Client: Here is my target, a PadR family transcriptional regulator from Cellulosimicrobium cellulans: MRFDERLDRELLRGVLPLCVLAVVAAHGPTYGYAITRELADGGLGAVKGGTLYPLLQRLEDDGLVTTTWQQGDRGPSRRYYAVTDTGREALASAASRWDELTSAATGIVAAGLTGRGPLDSLSDDLLPDHAGDATVSLPTSPHGRTAS

And this is the starting design, a 68-residue minibinder: SEPPIDHDEVVMFLDLYIEDEDDPETKRELREIKAALIRAFEEGDGEAFREAVRRFDEAKRRIERRRQ

Computed backbone of the complex, before any changes:
């Protein structure tokens, strides 16, 4: 499996509990197909039942959502999910932590995409013979490793 | 007694089996079960619904045995 395919699956798995809780909070009372439709419309693709339903069970077990049934015990049934007050609090907290994590990760990724860290922009010409680094007198453009 | 069966969950799992199935006859059987589930739900027919769920359970067992 390719790196980007594995990464996509790992990222989805990490964020999906937050997104499912958010969909239930925004659209509740709601049901399985409606949840999958909202996730797909939001760009998360087709989430499978084998992923969605254990997650919904965990949210219910943790008290973050509650369920009701349409059409009773003997007829065809549809389970509806609604967020609880505890679930709303958990959503707000998790959204805040997600913002912090993604901001930090974005900064790290950006450094990797430029190929340069702060010390790479400080050339060797500002340090004593043995240290190999430079001070911050440079303009915004980094010097090459050999000063070209 | 038994807890209610969620129509959406059953149909979503059935769709997984249809998508993954390569045998055309089994794929057709699963699609017929899906049509029966949807019709039973739309009509509020509890007996037809339970029958379609039982048919799916039987088909699942056959598919799982074949894959082992």
């Amino acid at each position: 499996m390719r790196f980007d395919e594995r990464l996509d699956r790992e990222l989805l798995r990490g964020v999906l509990p937050l997104c499912v809780l958010a969909v239930v909070a925004a659209h509740g009372p709601t049901y399985g197909y409606a949840i999958t439709r909202e996730l797909a419309d939001g760009g998360l693709g087709a989430v499978k039942g084998g992923t969605l339903y254990p997650l919904l069970q965990r949210l219910e077990d943790d008290g973050l959502v509650t369920t009701t049934w349409q059409q009773g015990d003997r007829g065809p049934s549809r389970r509806y999910y609604a967020v609880t007050d505890t679930g709303r609090e958990a959503l707000a907290s998790a959204a805040s932590r997600w913002d912090e994590l993604t901001s930090a990760a974005t900064g790290i990724v950006a450094a990797g995409l430029t190929g340069r860290g702060p010390l790479d922009s400080l050339s060797d010409d500002l340090l004593p013979d043995h240290a190999g680094d430079a001070t911050v007198s440079l303009p915004t453009s980094p010097h090459g490793r050999t000063a070209s | 007694s038994e807890p209610p069966i969620d129509h959406d969950e059953v149909v979503m799992f059935l769709d997984l089996y249809i998508e993954d199935e390569d045998d055309p006859e089994t794929k057709r059987e699963l699609r017929e079960i899906k049509a029966a589930l949807i019709r039973a739900f739309e009509e509020g027919d509890g007996e037809a619904f339970r029958e379609a769920v039982r048919r799916f359970d039987e088909a699942k067992r056959r598919i799982e045995r074949r894959r082992q």

How does it sit?

Consultant: All the structures and binding effects here are computed, and none is measured. The binder's first helix does most of the touching. Its Asp8, Glu9, Val11, Met12 and Phe13 cover a helical patch of the target that includes Tyr33, Thr36, Gly49 and Tyr53, while its Leu16 and Glu19 reach the target's Lys48. Ahead of that helix, Pro4 and Asp6 rest on the target's strands. From the other helices, Phe41 and Phe49 meet the target loop around Pro76.

Client: The first step is Lys60Ala, at a third-helix residue with no steady target contact. Is binding tightened or loosened?

Consultant: Greatly loosened, by the look of the prediction. The variant has no reliable pose on the target. Contacts don't explain this, though the lysine may help support the binder's own fold.

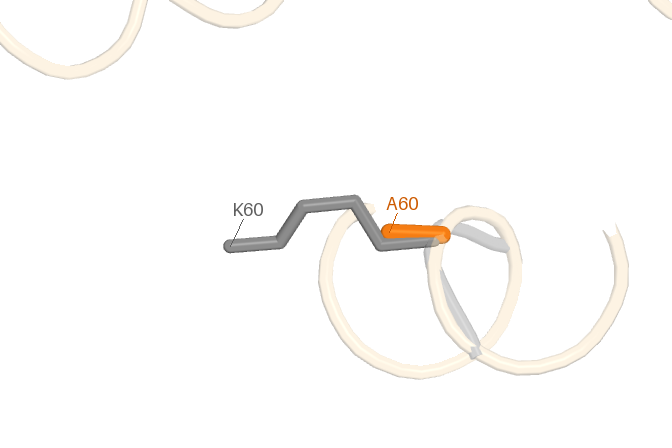
Lys60Ala laid onto the earlier design's pose, with no target residue near enough to draw; close-ups show the old side chain in gray, the new in orange and target residues in blue. Here and below, any dashes link polar atoms that lie close in one sampled model; some don't hold up in repeat predictions, and the text doesn't count them.

Client: His7, in the first helix, shares a backbone-to-backbone hydrogen bond with the target's Ser77. Does His7Tyr outperform the incumbent, our best design so far?

Consultant: Yes, it is predicted to outperform, and it becomes the incumbent. The Ser77 bond stays, while the binder's Asp8 loses a hydrogen bond to the target's Gly32 backbone. No new contact accounts for the gain.

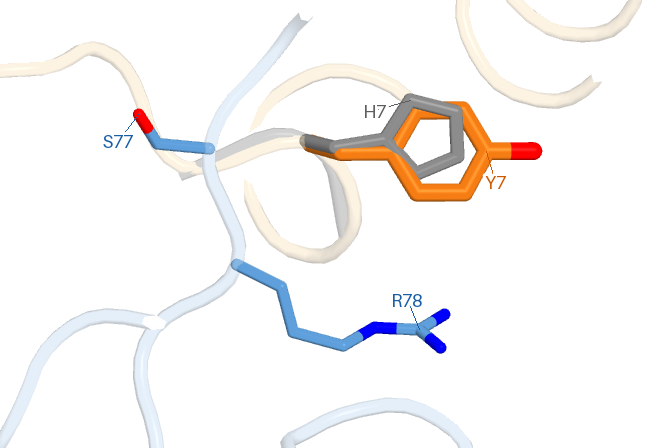
His7Tyr beside the target's Ser77 and Arg78.

Client: Phe49, in the third helix, lies against the target's Pro76. Is Phe49Tyr bad news for binding?

Consultant: Neither good nor bad, as modelled, so Phe49 stays. Tyrosine rests on Pro76 too. Aromatic faces stack well against proline rings, and the extra hydroxyl presumably leaves that undisturbed.

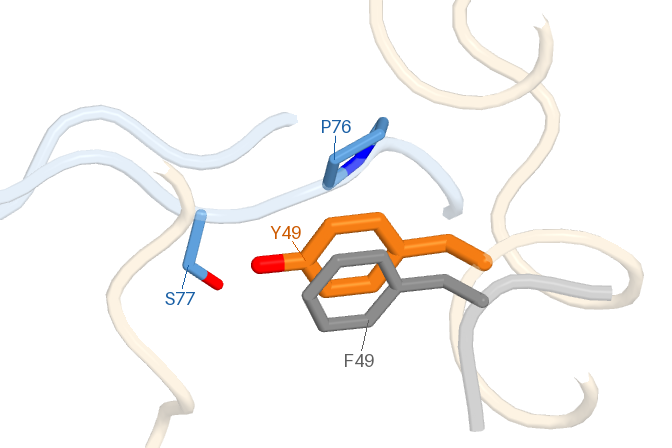
Phe49Tyr with the target's Pro76 and Ser77.

Client: Next is Met12Val/Phe41Ile. Met12 touches the target's Thr36, Lys48, Gly49, Leu52 and Tyr53, and Phe41, in the second helix, touches its Pro76 and Arg78. If built, would this beat the incumbent?

Consultant: Probably not; it is predicted to fall far short, with no dependable placement on the target. Both swaps bring in shorter, beta-branched side chains, which may leave gaps, but I can't divide the blame between them.

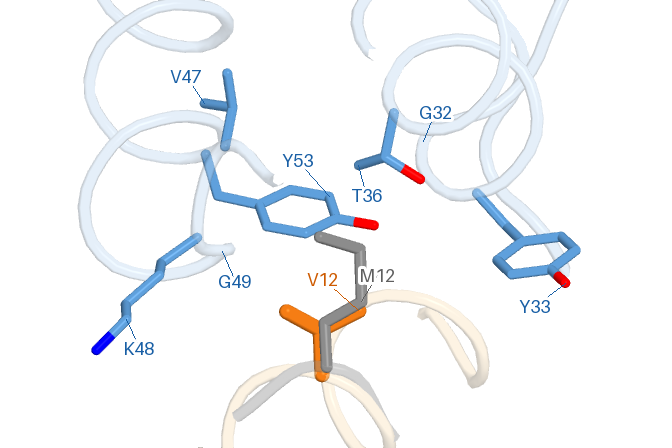
Met12Val amid target residues including Tyr33, Thr36, Gly49 and Tyr53.

Client: Glu9 leans on the target's Tyr53 and hydrogen-bonds to it through its own backbone. Might Glu9Met bind more poorly?

Consultant: No; predicted binding is similar, and the incumbent stands. Methionine keeps both contacts, and the binder's Asp8 adds one with the target's Tyr31. The glutamate's charge seems dispensable here.

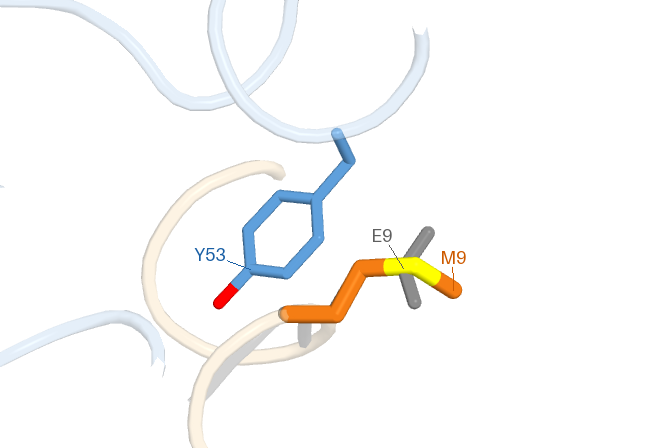
Glu9Met against the target's Tyr53.

Client: Back to Phe49, on the target's Pro76. What would you anticipate from Phe49Leu?

Consultant: A steep decline in computed binding. Leucine still reaches Pro76, but the binder's Asp6 and Asp8 lose their hydrogen bonds to the backbone of the target's Arg79 and Tyr33 respectively, and Asp8 comes off Gly32. The aromatic ring may help seat the binder so that those bonds can form.

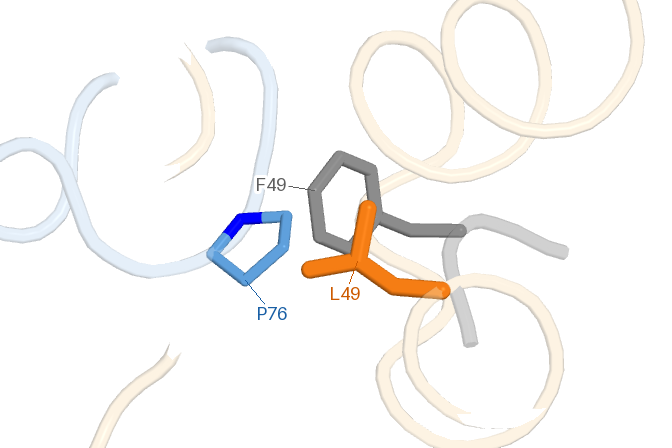
Phe49Leu next to the target's Pro76.

Client: And with Phe49Thr, at that same Pro76 contact, is binding tightened or loosened?

Consultant: Loosened, the prediction says, though less drastically. Threonine touches Pro76, yet the same two hydrogen bonds go, along with Asp6's packing on Arg79. The binder's Ile5 and Asp8 gain contacts with the target's Ser77 and Tyr31, apparently too little to compensate. Leucine fares worse despite being larger, so I infer that ring shape matters more than bulk. Phe49 stays.

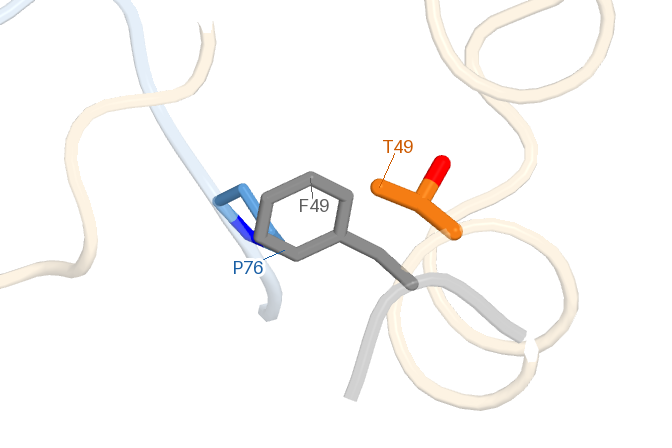
Phe49Thr next to the target's Pro76.

Client: Val11 touches the target's Tyr33 in the starting design but has no steady contact in the incumbent. Does Val11Gly outperform the incumbent?

Consultant: Yes, it outperforms in the prediction and is carried forward. Glycine only grazes Tyr33, but the binder's Tyr7 now settles against that ring, Ile5's backbone bonds to the target's Ser77, and Asp8 meets its Tyr31. Glycine usually costs a helix some stability; here, removing the side chain may make room for a closer fit.

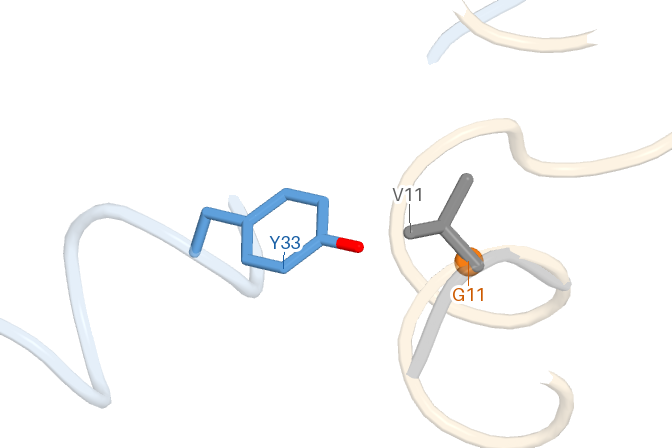
Val11Gly near the target's Tyr33.

Client: Glu9 still has its packing and backbone bond with the target's Tyr53. Is Glu9Met bad news in this new incumbent?

Consultant: No, neither good nor bad for predicted binding, so it isn't kept. Methionine holds both contacts, although the binder's Phe13 slips off Tyr53. Its long side chain probably stands in adequately for glutamate's.

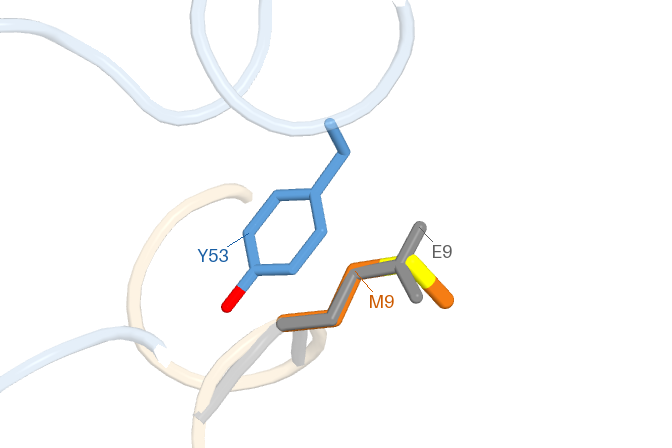
Glu9Met with the target's Tyr53, in the design carrying Gly11.

Client: Asp6, in the binder's opening loop, lies against the target's Trp69 and Arg79 and hydrogen-bonds to the Arg79 backbone. Would Asp6Glu beat the incumbent if built?

Consultant: Probably not; it is expected to fall well short, and no convincing pose emerges. The charge is unchanged, which points to geometry. One extra methylene could carry the carboxylate past the backbone group it needs to meet.

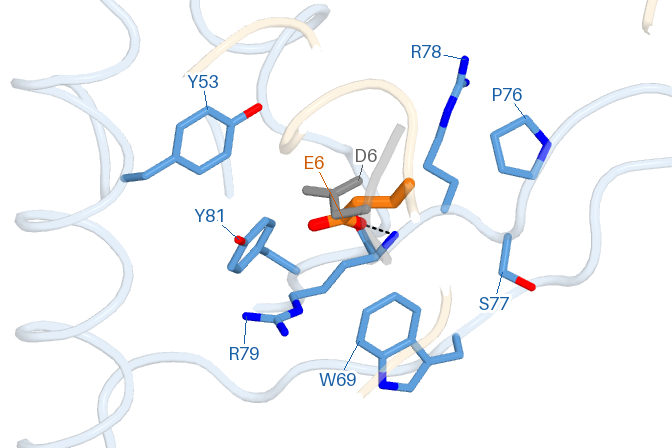
Asp6Glu among target residues including Trp69, Arg78, Arg79 and Tyr81.

Client: Might Glu9Gln, again at the contact with the target's Tyr53, be expected to bind more poorly?

Consultant: No; binding should be similar by the prediction, and Glu9 stays. Glutamine preserves the packing and the backbone bond, while the binder's Phe13 again loses Tyr53. An uncharged side chain of the same length apparently serves equally well.

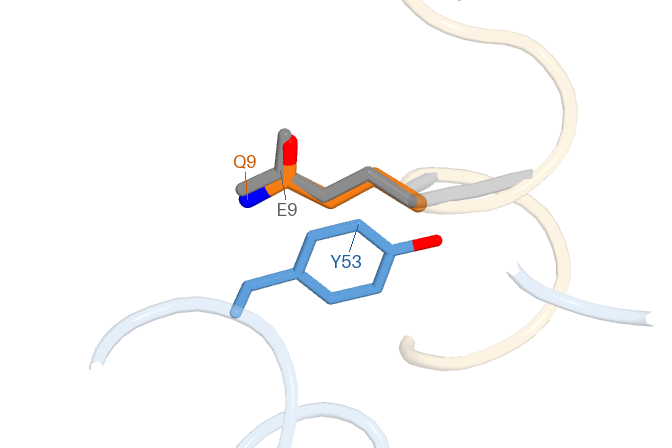
Glu9Gln against the target's Tyr53.

Client: What would you anticipate from Glu9Met/Met12Leu? Glu9 is on the target's Tyr53, and Met12 now spans its Gly32, Tyr33, Thr36, Gly49, Leu52 and Tyr53.

Consultant: Essentially no change in modelled binding, so the incumbent holds. Met9 retains the Tyr53 contacts. Leu12 keeps only Tyr33, Thr36 and Tyr53, and the binder's Leu16 leaves the target's Lys48. Since Glu9Met alone is neutral, leucine seems to cover the part of this patch that matters.

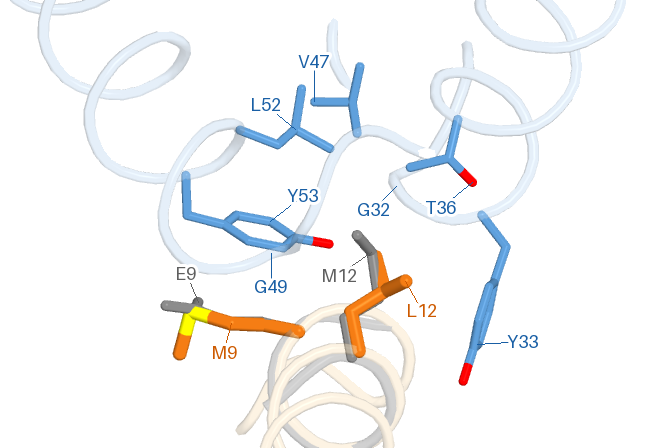
Glu9Met/Met12Leu with target residues including Tyr33, Thr36, Leu52 and Tyr53.

Client: Now Met12Leu/Leu16Gln. Met12 has those same contacts, and Leu16, further along the first helix, rests on the target's Lys48. Tightened or loosened?

Consultant: Tightened, by the look of the prediction, and both swaps enter the incumbent. Leu12 touches the target's Gly32, Tyr33, Thr36 and Tyr53. Gln16 stays on Lys48 and adds a hydrogen bond to the target's Gly50 backbone. The binder's Asp15 and the backbone of Gly11 both bond to Tyr33, and Asp20 takes over from Glu19 in the salt bridge with Lys48. An amide plausibly suits this polar edge, but Leu16Gln isn't tested alone, so the credit belongs to the pair.

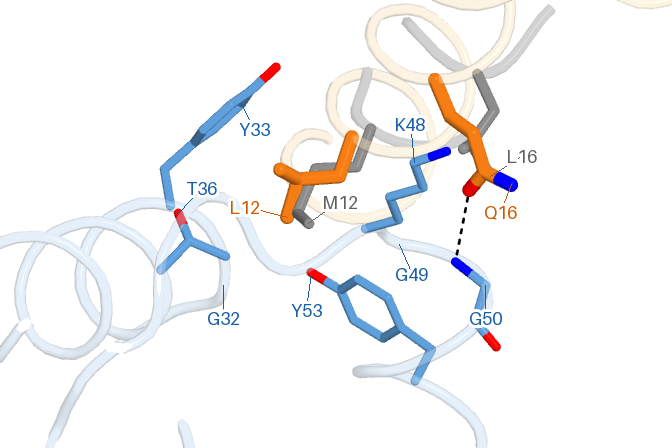
Met12Leu/Leu16Gln with target residues including Tyr33, Thr36, Lys48, Gly50 and Tyr53.

Client: So Asp15 bonds to the target's Tyr33, and Asp20 pairs with its Lys48. Does Asp15Asn/Asp20Arg outperform the incumbent?

Consultant: No, it is predicted to underperform by a wide margin. Neither new residue holds a steady target contact, and the binder's Leu12 loses the target's Gly32. Asparagine is a weaker hydrogen-bond acceptor than aspartate, and arginine puts a positive charge near a lysine. Either or both could be responsible.

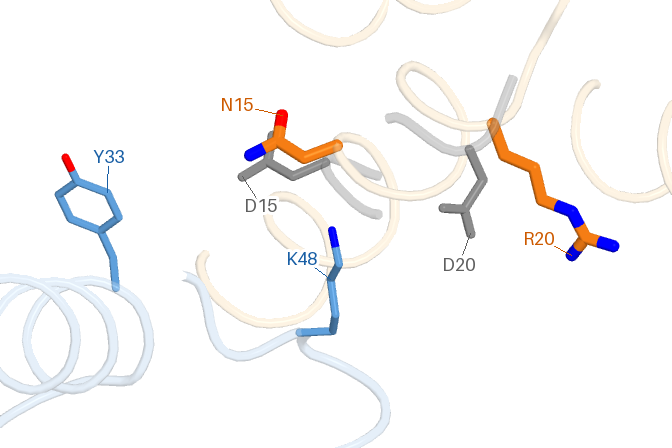
Asp15Asn/Asp20Arg with the target's Tyr33 and Lys48.

Client: Is Glu9Tyr/Arg50Lys bad news? Glu9 remains on the target's Tyr53, and Arg50, in the third helix, just brushes its Arg74.

Consultant: Neither good nor bad, as computed, and neither swap is kept. Tyr9 maintains both Tyr53 contacts, Lys50 has no lasting partner, and the binder's Lys34 gains a hydrogen bond to the target's Tyr33. Position 9 seems to have room for a ring, unless the two swaps offset each other.

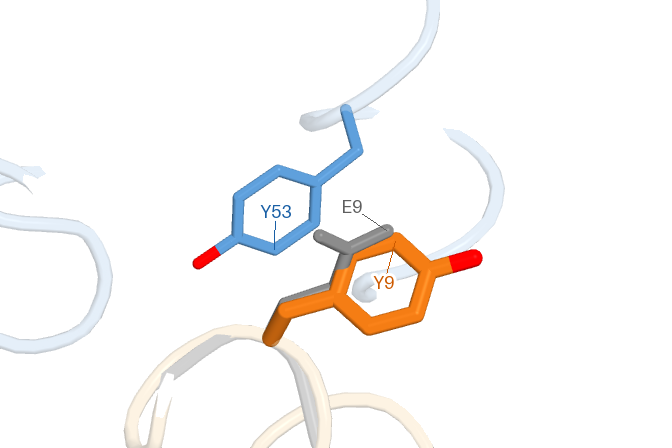
Glu9Tyr against the target's Tyr53.

Client: Take Glu9Asp, at that same packing and backbone bond with the target's Tyr53. If built, would it beat the incumbent?

Consultant: Probably not; its predicted binding falls far short. Aspartate keeps both contacts, so they don't explain the drop. It is shorter than every residue tolerated here and less favorable in a helix, so it may draw its charge too near the interface or unsettle the helix.

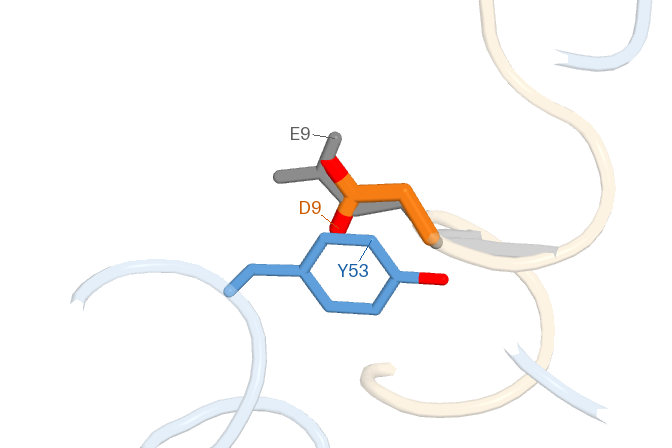
Glu9Asp against the target's Tyr53.

Client: Which design comes out best overall?

Consultant: The one carrying His7Tyr/Val11Gly/Met12Leu/Leu16Gln. It is predicted to bind far better than the start, with a confidently modelled interface. Its sequence is: SEPPIDYDEVGLFLDQYIEDEDDPETKRELREIKAALIRAFEEGDGEAFREAVRRFDEAKRRIERRRQ

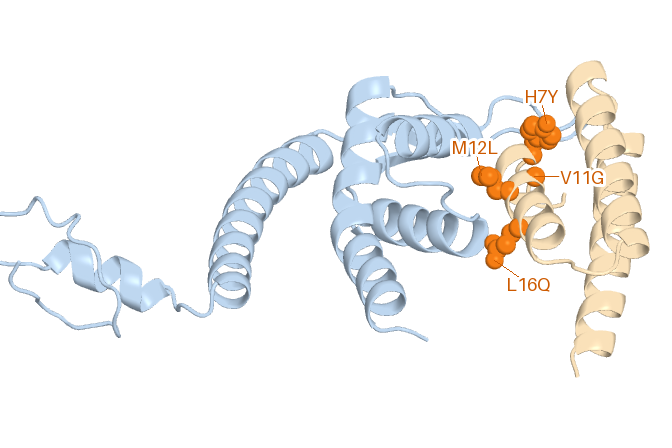
The final complex, with the target in pale blue, the binder in pale orange and the side chains that differ from the start as orange spheres.

Client: What does this target want from a binder?

Consultant: The predictions favor a first helix fitted closely against the target's Tyr33 and Tyr53, with tyrosine at binder position 7, glycine at 11, and leucine or methionine at 12. Phe13 adds packing, though it is never varied. Position 9 accepts glutamate, methionine, glutamine and apparently tyrosine.

Around that center, they favor polar groups with the right reach: Asp6 for the target's Arg79 backbone, Asp8 for its Tyr33 backbone and Arg78, Asp15 for the Tyr33 side chain, and Asp20 for Lys48. Gln16, paired with Leu12, reaches the target's Gly50 backbone. The target's Pro76 appears to want an aromatic ring at binder position 49, with Phe41 alongside.

They argue against lengthening Asp6, shortening Glu9 to aspartate, putting leucine or threonine at 49, and the pairs Met12Val/Phe41Ile and Asp15Asn/Asp20Arg. They also disfavor Lys60Ala, so even a residue with no steady target contact may be worth keeping.